# Substitutions in a nanobody modelled against a Paraburkholderia tail completion protein

A glutamate in a loop of the target, a tail completion protein from Paraburkholderia, lay where two of the starting nanobody's binding loops met. The structures described here, and every judgement of whether a substitution helped, hurt or made no difference, came from computation rather than experiment.

Target sequence, possibly a single domain of the protein: MNINPTLSTIENILQYVTNPALGQPTNPDQVAVTEPQPYDPATLGFFLGTGLNLDGESSNTQIIVYLRPPLEDVAQDGVNQVLIYERQPLSDMAGVGETVAVNSQMSVTEMLQAIAGALDVVDDAIAFVTPPEGQPASVQVDAYQSPLYLPGAVTITLNWT

Starting nanobody (VHH), numbered sequentially rather than by an antibody scheme: EVQLVESGGGLVEAGGSLRLSCVASGLTFSLYAMAWFRQVPGQEREFVSHISSSDGSTYYADSVKGRFTISRDNAKNAMYLQMNELKPDDTAVYYCAASLPYVKGGQNPEEYDFWGQGTQVTVSS

Predicted complex (target, then binder):
């Protein structure tokens, strides 16, 4: 899956939705996505056999895009879209070794946005492991259960100016 | 029909322990993030704890960190809340909730699609 870091997480995902039951165009305010699951045909049989596979053999992730609120269990097929694709960890991002300029006038949110910009990642897909206090030399960020990136904390070196 | 049924509530003395259970039916349990919320009459529902579906990561409200432990057993379609060192301020109706959406932190009740009926926990001084 090709990620556009200027779009939100949901906007990135909706570029790949093809099921007309989710709307044409799909309204991001009317849908949600499941927590990402490992791609494993043996565990989720009827999802794995009916999904749109974007990345073929390199796929490691599956999600369901569904209308909210759900009327019943979304694992019951009908009006949803299964997407199967490859996620990469934050540690694979080209900017992971770069020092990020910050200053004491920045909010925690502004610091996170600066870090996301340096990593070239979607800013709503990452969070601090521990919100920064004072002027630390480094921080950790993680994607957690993001549908866009694999979980795994990365250490970001800060340059306080 | 999706049903979440809580159990394990009751009356307990301060400093005591309780274990709450939530059993789910009518859903593919392993896909759902699960949470506990609590409510005192006349107040909004308060987040207690959350456990993710994918890797079992846990989150706790500051007021319960170190005293409460959330866990899940996907084979039993069940979630649990072990509550230790109970205080009178923990007195509330405890609700089980389930969410499919990706949610960062899972603390907002509007993020949850399915709810149980609640179980009363009363902590006497």
């Amino acid at each position: 899956m090709n990620i556009n870091p200027t779009l939100s997480t949901i906007e990135n995902i909706l570029q790949y939705v093809t099921n007309p039951a989710l709307g044409q165009p799909t309204n991001p305010d009317q849908v949600a996505v499941t927590e990402p699951q490992p791609y494993d045909p043996a565990t989720l049989g009827f999802f794995l056999g009916t999904g749109l596979n974007l990345d073929g053999e390199s796929s490691n992730t599956q999600i369901i895009v569904y209308l909210r609120p759900p009327l019943e269990d979304v694992a019951q097929d009908g009006v949803n879209q299964v997407l199967i694709y490859e996620r990469q960890p934050l540690s694979d991002m080209a900017g992971v070794g770069e020092t990020v300029a910050v200053n004491s006038q920045m909010s925690v949110t502004e610091m996170l946005q600066a870090i996301a910009g340096a990593l070239d990642v979607v800013d709503d897909a990452i969070a601090f492991v521990t919100p920064p206090e004072g002027q630390p030399a480094s921080v950790q960020v993680d994607a957690y259960q993001s549908p866009l990136y694999l979980p795994g904390a990365v250490t970001i070196t800060l340059n306080w100016t | 029909e999706v049903q979440l049924v809580e159990s394990g509530g009751g009356l307990v003395e301060a400093g005591g322990s309780l274990r709450l259970s939530c059993v789910a039916s009518g859903l593919t349990f392993s896909l759902y993030a699960m949470a506990w919320f609590r409510q005192v009459p006349g107040q909004e529902r308060e987040f207690v704890s959350h456990i993710s579906s994918s890797d079992g990561s846990t989150y706790y409200a500051d007021s319960v960190k170190g005293r409460f432990t959330i866990s899940r057993d996907n084979a039993k379609n069940a979630m649990y809340l072990q509550m230790n060192e109970l205080k009178p301020d923990d007195t509330a109706v405890y609700y089980c909730a389930a969410s499919l959406p990706y949610v960062k932190g899972g603390q907002n009740p509007e993020e949850y699609d399915f709810w149980g009926q609640g179980t009363q926990v009363t902590v006497s001084s």

That glutamate, target E35, was hydrogen-bonded by the binder's CDR2 and CDR3. CDR1 reached target D73, Q37 and F47, while CDR3 also lay against target Y66, R68 and P70. Each variant was compared with the parent sequence, meaning the best design up to that point.

## S52E and K104R

Binder S52 in CDR2 grazed target E35, and K104 in CDR3 hydrogen-bonded to the backbone of target D124 and I126. With both replaced, computed binding went down sharply. The variant had no reliable pose. A new carboxylate beside E35 may have been repelled, although the bulkier arginine could also have contributed.

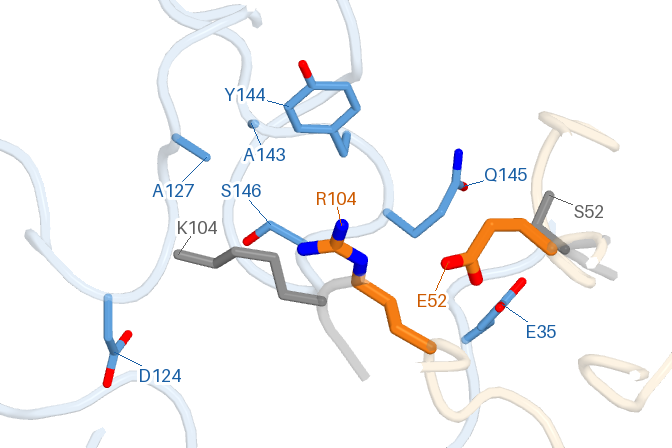
S52E and K104R overlaid on the parent pose near target E35, D124 and Q145, with old side chains gray, new ones orange and target residues blue. Only one of the repeated predictions is pictured each time, with dashes for its possible hydrogen bonds; the text counts only contacts that most of the models share.

## S53R and Y102D

Binder S53 in CDR2 hydrogen-bonded to target E35 and Q37. Y102 in CDR3 paired its backbone with target V33 and packed against Q145, S146 and P147. The two substitutions were predicted to impair binding severely, and the complex could not be modelled with confidence. Arginine may have crowded a tight polar site, while aspartate replaced an aromatic surface with a negative charge near an acidic loop.

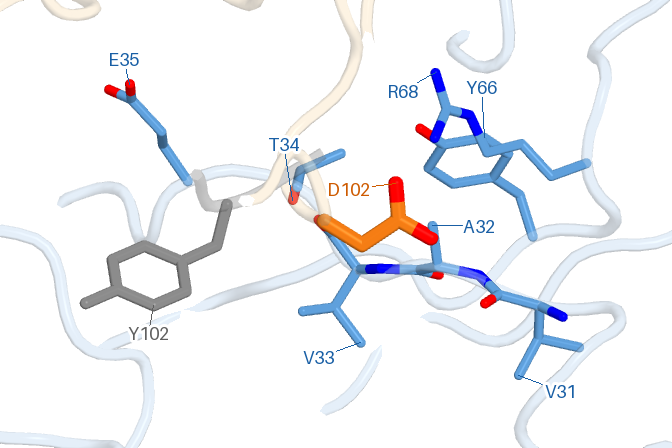
Y102D overlaid on the parent pose near target V33, T34 and E35.

## L31F and S53T

Binder L31 in CDR1 rested against target Q37 and F47, near the hydrogen bonds from S53 to target E35 and Q37. Predicted binding was weaker after these substitutions, and the pose was uncertain. Both were chemically conservative but added bulk, which suggested limited room around Q37.

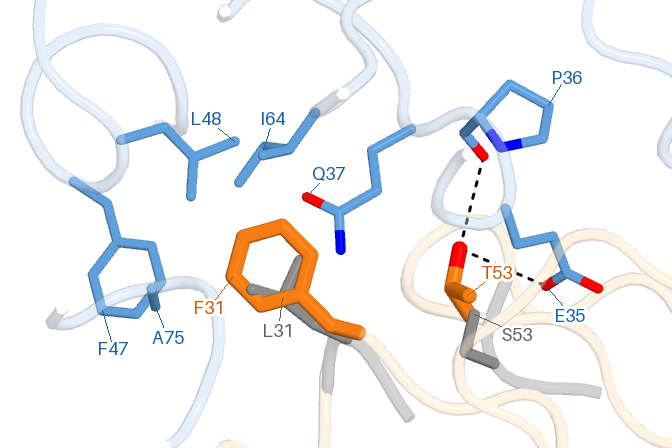
L31F and S53T near target E35, Q37 and F47.

## S53R

This variant changed only binder S53, the hydrogen-bonding partner of target E35 and Q37. The substitution was predicted to be strongly deleterious, leaving no dependable pose. A positive charge near E35 might seem attractive, but the long side chain probably could not reproduce serine's short-range bonds. S53R was thus sufficient to explain the earlier loss with Y102D, whose own effect remained unknown.

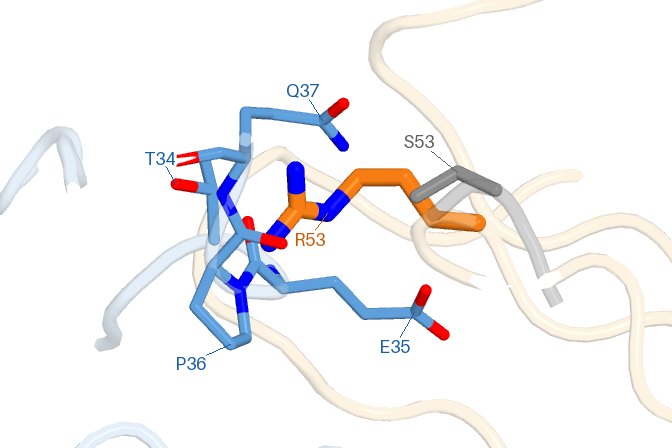
S53R overlaid on the parent pose beside target E35, P36 and Q37.

## Y32T and Y59S

Binder Y32 in CDR1 hydrogen-bonded to target D73, whereas Y59 in CDR2 only brushed target Y144. Replacing both tyrosines made predicted binding much weaker. No convincing complex emerged. Threonine retained a hydroxyl but was probably too short to reach D73, though Y59S was not assessed separately.

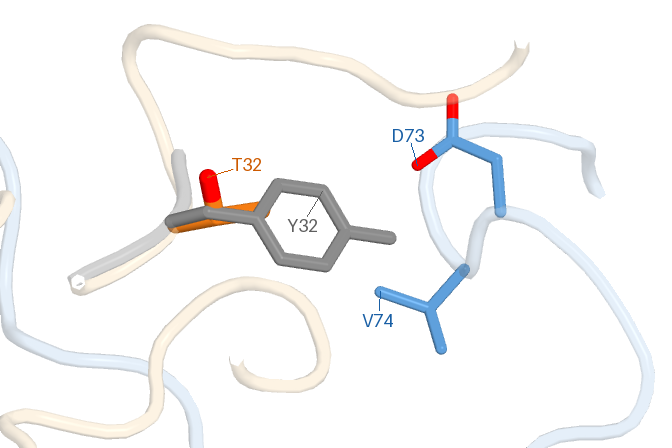
Y32T overlaid on the parent pose near target D73 and V74.

## D113S

Binder D113 in CDR3 formed a salt bridge with target R68 and packed against P70. Computed binding fell steeply with serine in its place, and the binder's position became uncertain. Serine could not balance the arginine's charge, so the salt bridge was likely an important anchor.

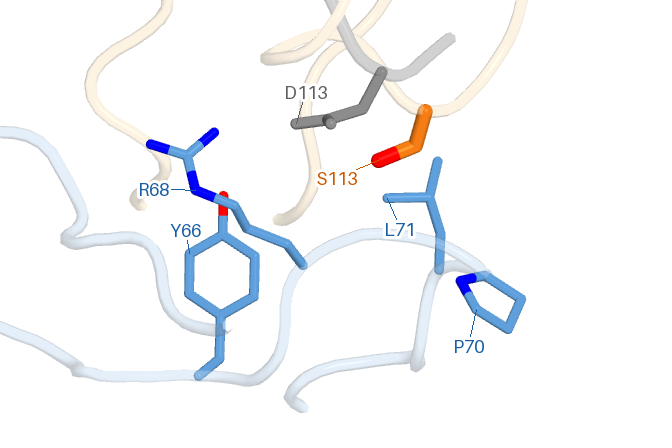
D113S near target Y66, R68 and P70.

## S52L, Y59L and E110G

Binder S52 and Y59 lay at the margins of target E35 and Y144, respectively, and the backbone of E110 in CDR3 hydrogen-bonded to target R68. Together, the three substitutions were predicted to improve binding greatly, and this variant became the parent sequence.

Neither leucine made a persistent target contact, and G110 only skimmed R68. The pose shifted, however: framework residue V2 met target E72, Y32 bonded to the backbone of target V74, and D113 bonded to target Y66. Binder S53 lost its bonds to E35, and L31 left Q37. The benefit may have been indirect, perhaps from glycine letting CDR3 settle differently, but it could not be assigned to any one substitution.

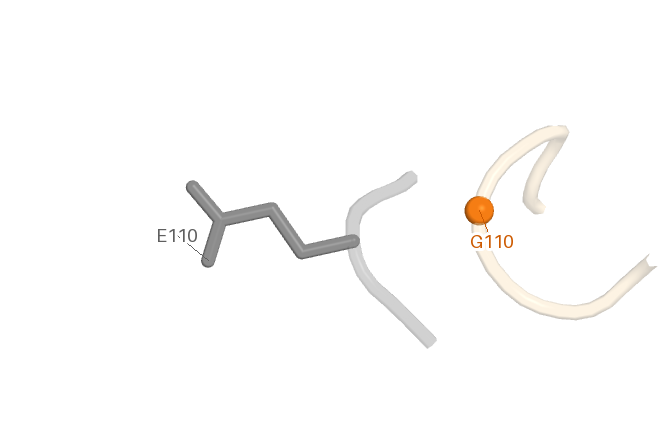
E110G, with no target residue close enough to be drawn.

## G26L and L27W

In CDR1, binder G26 made slight contact with target D73, and L27 packed against it. Enlarging both was predicted to be highly deleterious. The model offered no trustworthy pose. Losing glycine's backbone freedom or accommodating a tryptophan may have distorted the loop facing D73.

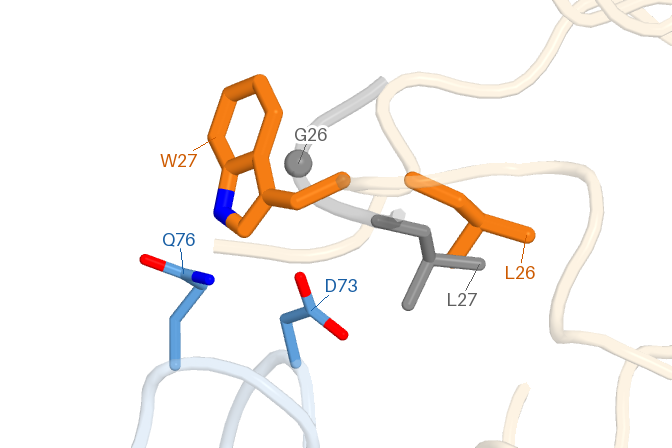
G26L and L27W overlaid on the parent pose near target D73 and Q76.

## L100P and P101A

Binder L100 in CDR3 packed against target T34, Y66 and V74, while P101 made a backbone hydrogen bond with target E35. Computed binding went up when the proline was effectively moved one position earlier, and both substitutions were carried forward.

In the shifted pose, P100 took over the backbone bond with E35 and packed against Y66 and V74, and the backbone of A101 bonded to Y66. Binder L31 regained Q37, L52 reached E35, and S53 recovered its backbone bond to E35. Binder T28 and L31 lost contact with target F46, and D113 lost its bond to Y66. Proline at 100 plausibly held the backbone in a suitable shape while supplying a compact nonpolar surface.

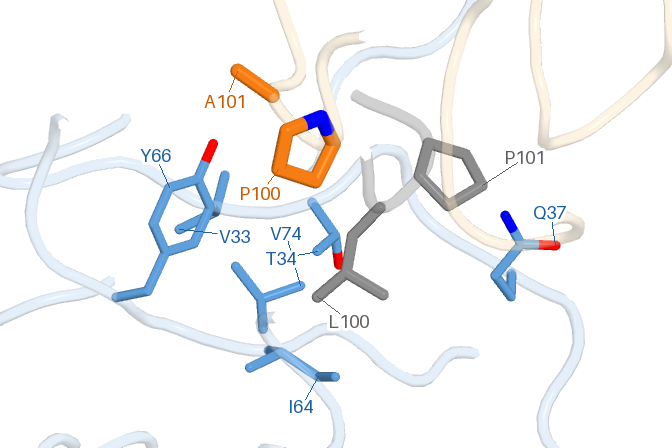
L100P and P101A near target T34, Y66 and V74.

## L52K, S53V and Y112W

Binder L52 packed against target E35, S53 hydrogen-bonded to E35 and Q37, and Y112 in CDR3 lightly touched target R68. This combination was predicted to impair binding.

K52 found no lasting partner despite the nearby glutamate, V53 merely packed against E35, and W112 remained peripheral. Binder L31 moved from target Q37 and F47 to A75, Y32 packed against target V74, and Y102 lost contact with E35. The missing hydrogen bonds at 53 offered a likely explanation, since valine has no hydroxyl.

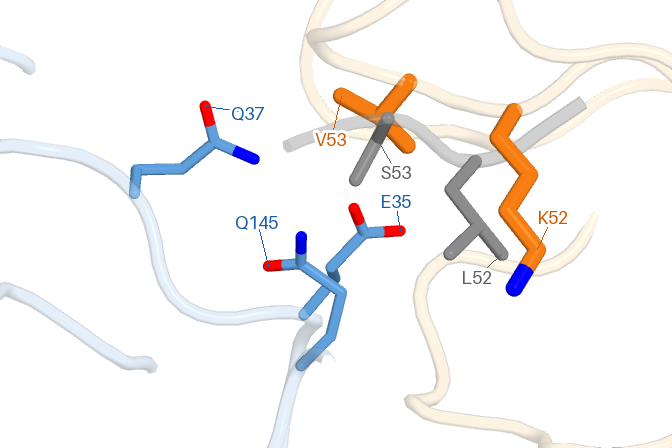
L52K and S53V near target E35, Q37 and Q145.

## G26N, A33D and P100Y

Binder G26 and A33 in CDR1 bordered target D73 and E35, respectively. P100 bonded to the E35 backbone and lay against target Y66 and V74. Predicted binding was far weaker with the three replacements, and no pose was well supported. Aspartate may have been repelled by E35, and tyrosine may have overfilled a space that had accepted leucine and proline.

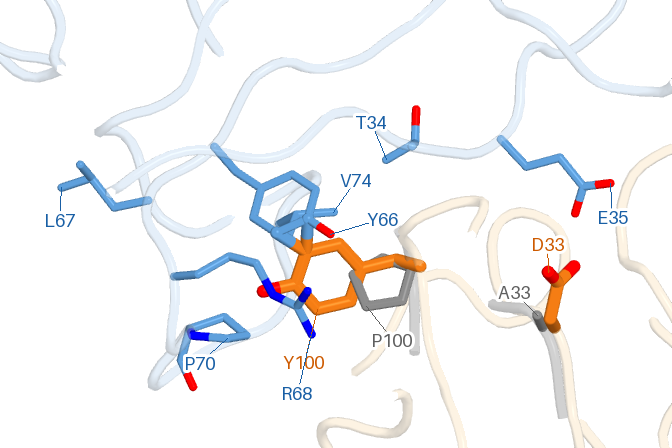
A33D and P100Y near target E35, Y66 and V74.

## L27N, T28F and Y102S

Binder L27 packed against target D73, to which T28 in CDR1 hydrogen-bonded through both backbone and side chain. Y102 paired with the backbone of target V33 and covered E35 and Q145 through P147. Computed binding dropped substantially, and the variant could not be placed reliably. It lacked both the hydroxyl facing D73 and the ring at 102, either of which could have mattered.

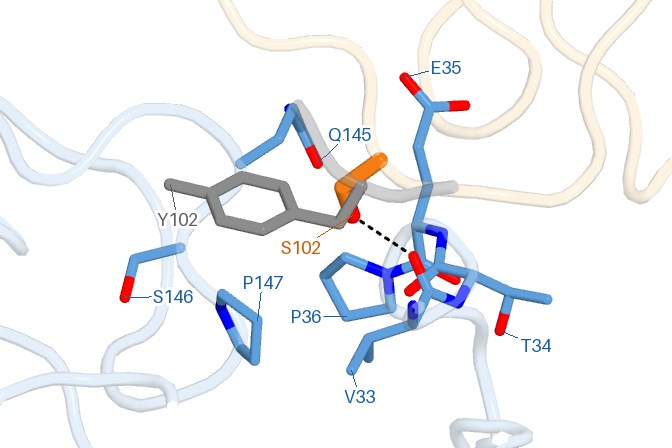
Y102S near target V33, E35, Q145 and P147.

## L31P and F114M

Binder L31 contacted target Q37 and F47, and F114 in CDR3 packed against target P70. The pair proved strongly deleterious in the prediction.

P31 only grazed target T34 and Q37, and M114 held no stable contact. Packing was also lost between binder V2, L27 and Y102 and target E72, D73 and E35, respectively. Proline may have reshaped CDR1, while flexible methionine was probably a poor substitute for a flat ring against P70.

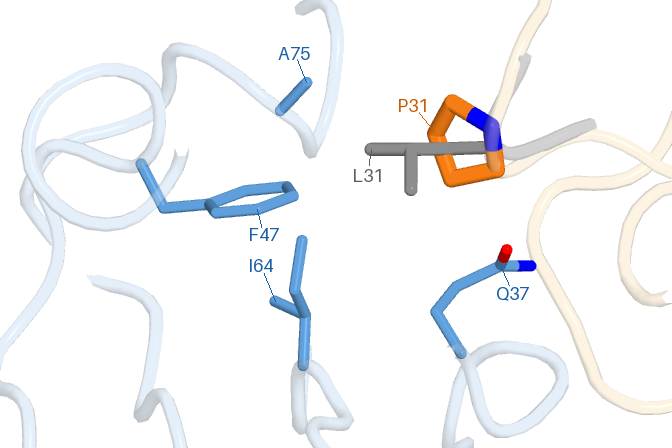
L31P near target Q37, F47 and A75.

## L31A, P100L and A101V

Binder L31 lay against target Q37 and F47, P100 engaged target E35, Y66 and V74, and the A101 backbone bonded to Y66. These substitutions were predicted to impair binding considerably.

A31 scarcely reached F47. L100 kept the packing against Y66 and V74 but not the backbone bond with E35, and V101 made only glancing contacts. Binder D113 gained a bond to Y66, while K104 lost its bond to target I126. Leucine at 100 had been workable in earlier parents, so the shortened side chain at 31 or the branched one at 101 may have shared responsibility.

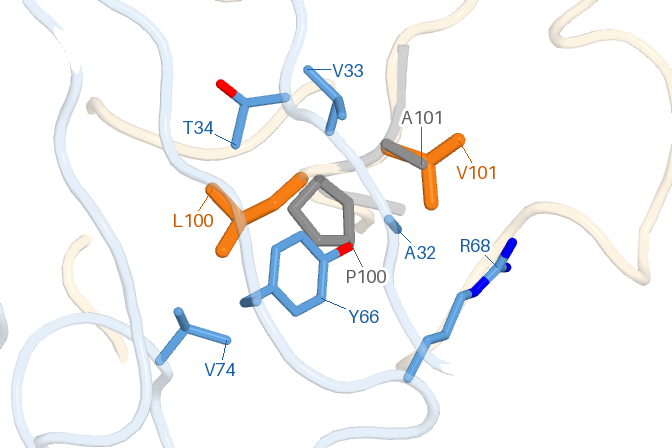
P100L and A101V near target T34, Y66 and V74.

## S53Y, G110Q and D113V

Binder S53 hydrogen-bonded to target E35 and Q37, while the G110 backbone and the D113 carboxylate both engaged target R68. Changing all three sent computed binding down by a wide margin.

Y53 only packed against Q37, V113 kept P70 without the salt bridge, and Q110 had no consistent contact. Binder L52 left E35 and K104 left target I126, although L31 gained target A75. Losing polar anchors at both E35 and R68 probably outweighed the remaining packing.

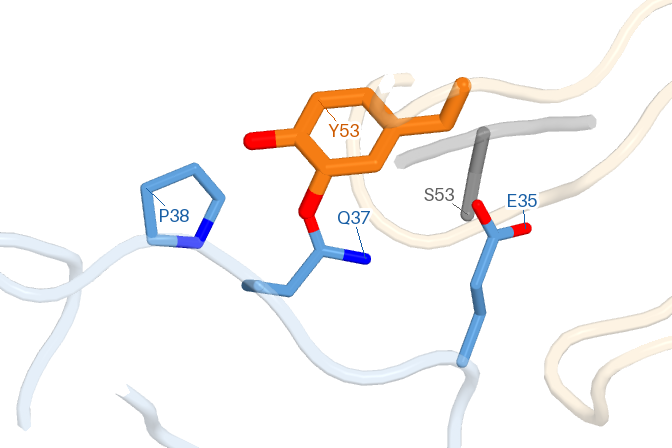
S53Y near target E35, Q37 and P38.

## L52Y

Binder L52 packed against target E35. Tyrosine at this position was predicted to be beneficial, and the variant became the parent sequence.

Y52 also packed against E35, while the bonds from binder A101 to target Y66 and from K104 to the I126 backbone disappeared. A broad, uncharged ring may have covered the glutamate better, but the contacts alone did not explain the gain.

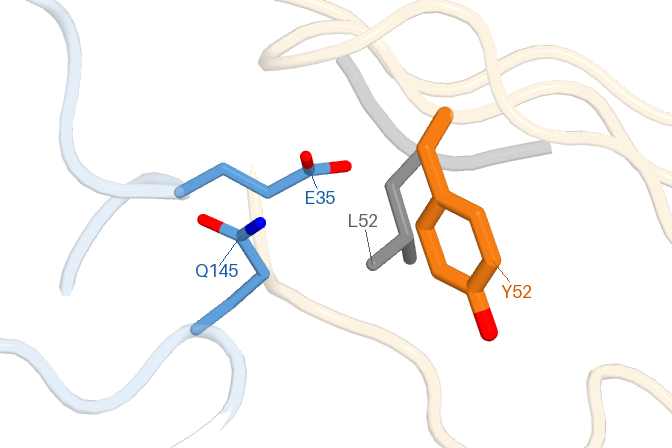
L52Y beside target E35 and Q145.

## Y102F

Binder Y102 packed against target E35 and Q145. Removing its hydroxyl was predicted to be essentially neutral, and the parent sequence was retained. F102 kept both contacts and added target Y144, suggesting that the ring mattered more than the hydroxyl.

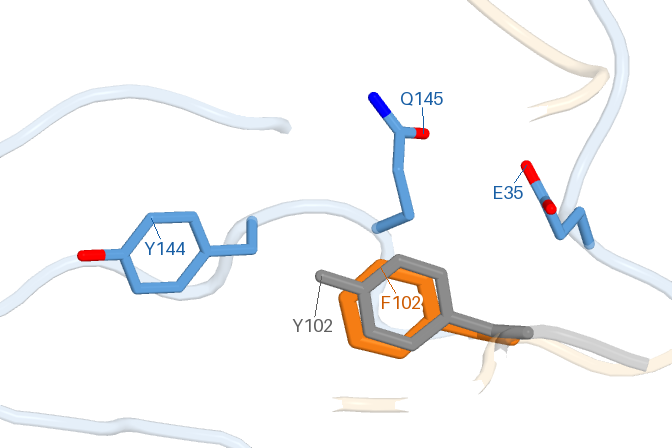
Y102F near target E35, Y144 and Q145.

## The resulting design

The best design carried S52Y, Y59L, L100P, P101A and E110G. Its predicted binding was much stronger than that of the starting nanobody, and its interface was modelled with confidence.

Final sequence: EVQLVESGGGLVEAGGSLRLSCVASGLTFSLYAMAWFRQVPGQEREFVSHIYSSDGSTLYADSVKGRFTISRDNAKNAMYLQMNELKPDDTAVYYCAASPAYVKGGQNPGEYDFWGQGTQVTVSS

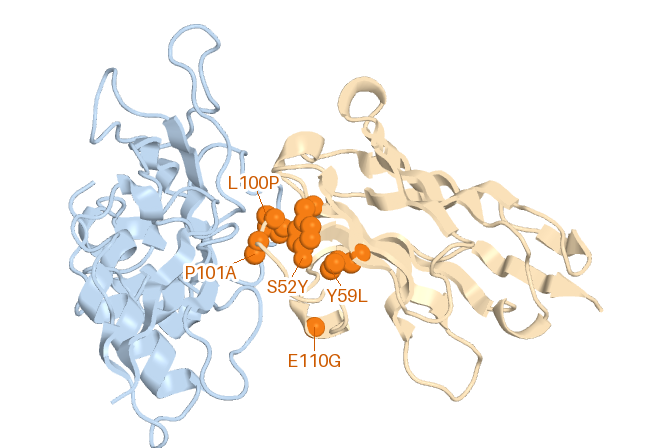
The final complex, with the target pale blue, the binder pale orange and side chains that differ from the start shown as orange spheres.

## What the predictions favored

Around target E35, the predictions favored an uncharged aromatic residue at binder position 52, a small serine at 53, and further hydrogen bonds from S54 and D55, which reached target Q145. Tyrosine or phenylalanine at 102 covered E35 and Q145. Proline at 100, paired with alanine at 101, combined a backbone bond to E35 with packing against target Y66 and V74.

Elsewhere, target R68 was best served by the negative charge of binder D113, with the ring of F114 against target P70 and L71. Target D73 was held by the hydroxyls of T28 and Y32 and by packing from L27, while a medium-sized leucine at 31 suited the surface by target Q37 and F46.

The clearest substitutions to avoid, each tested alone, were arginine at 53 and loss of the charge at 113. Combined variants also argued, less directly, against any other replacement tried at 53, charged residues at 52, an acid at 33, small polar residues at 102, and added bulk or proline in CDR1.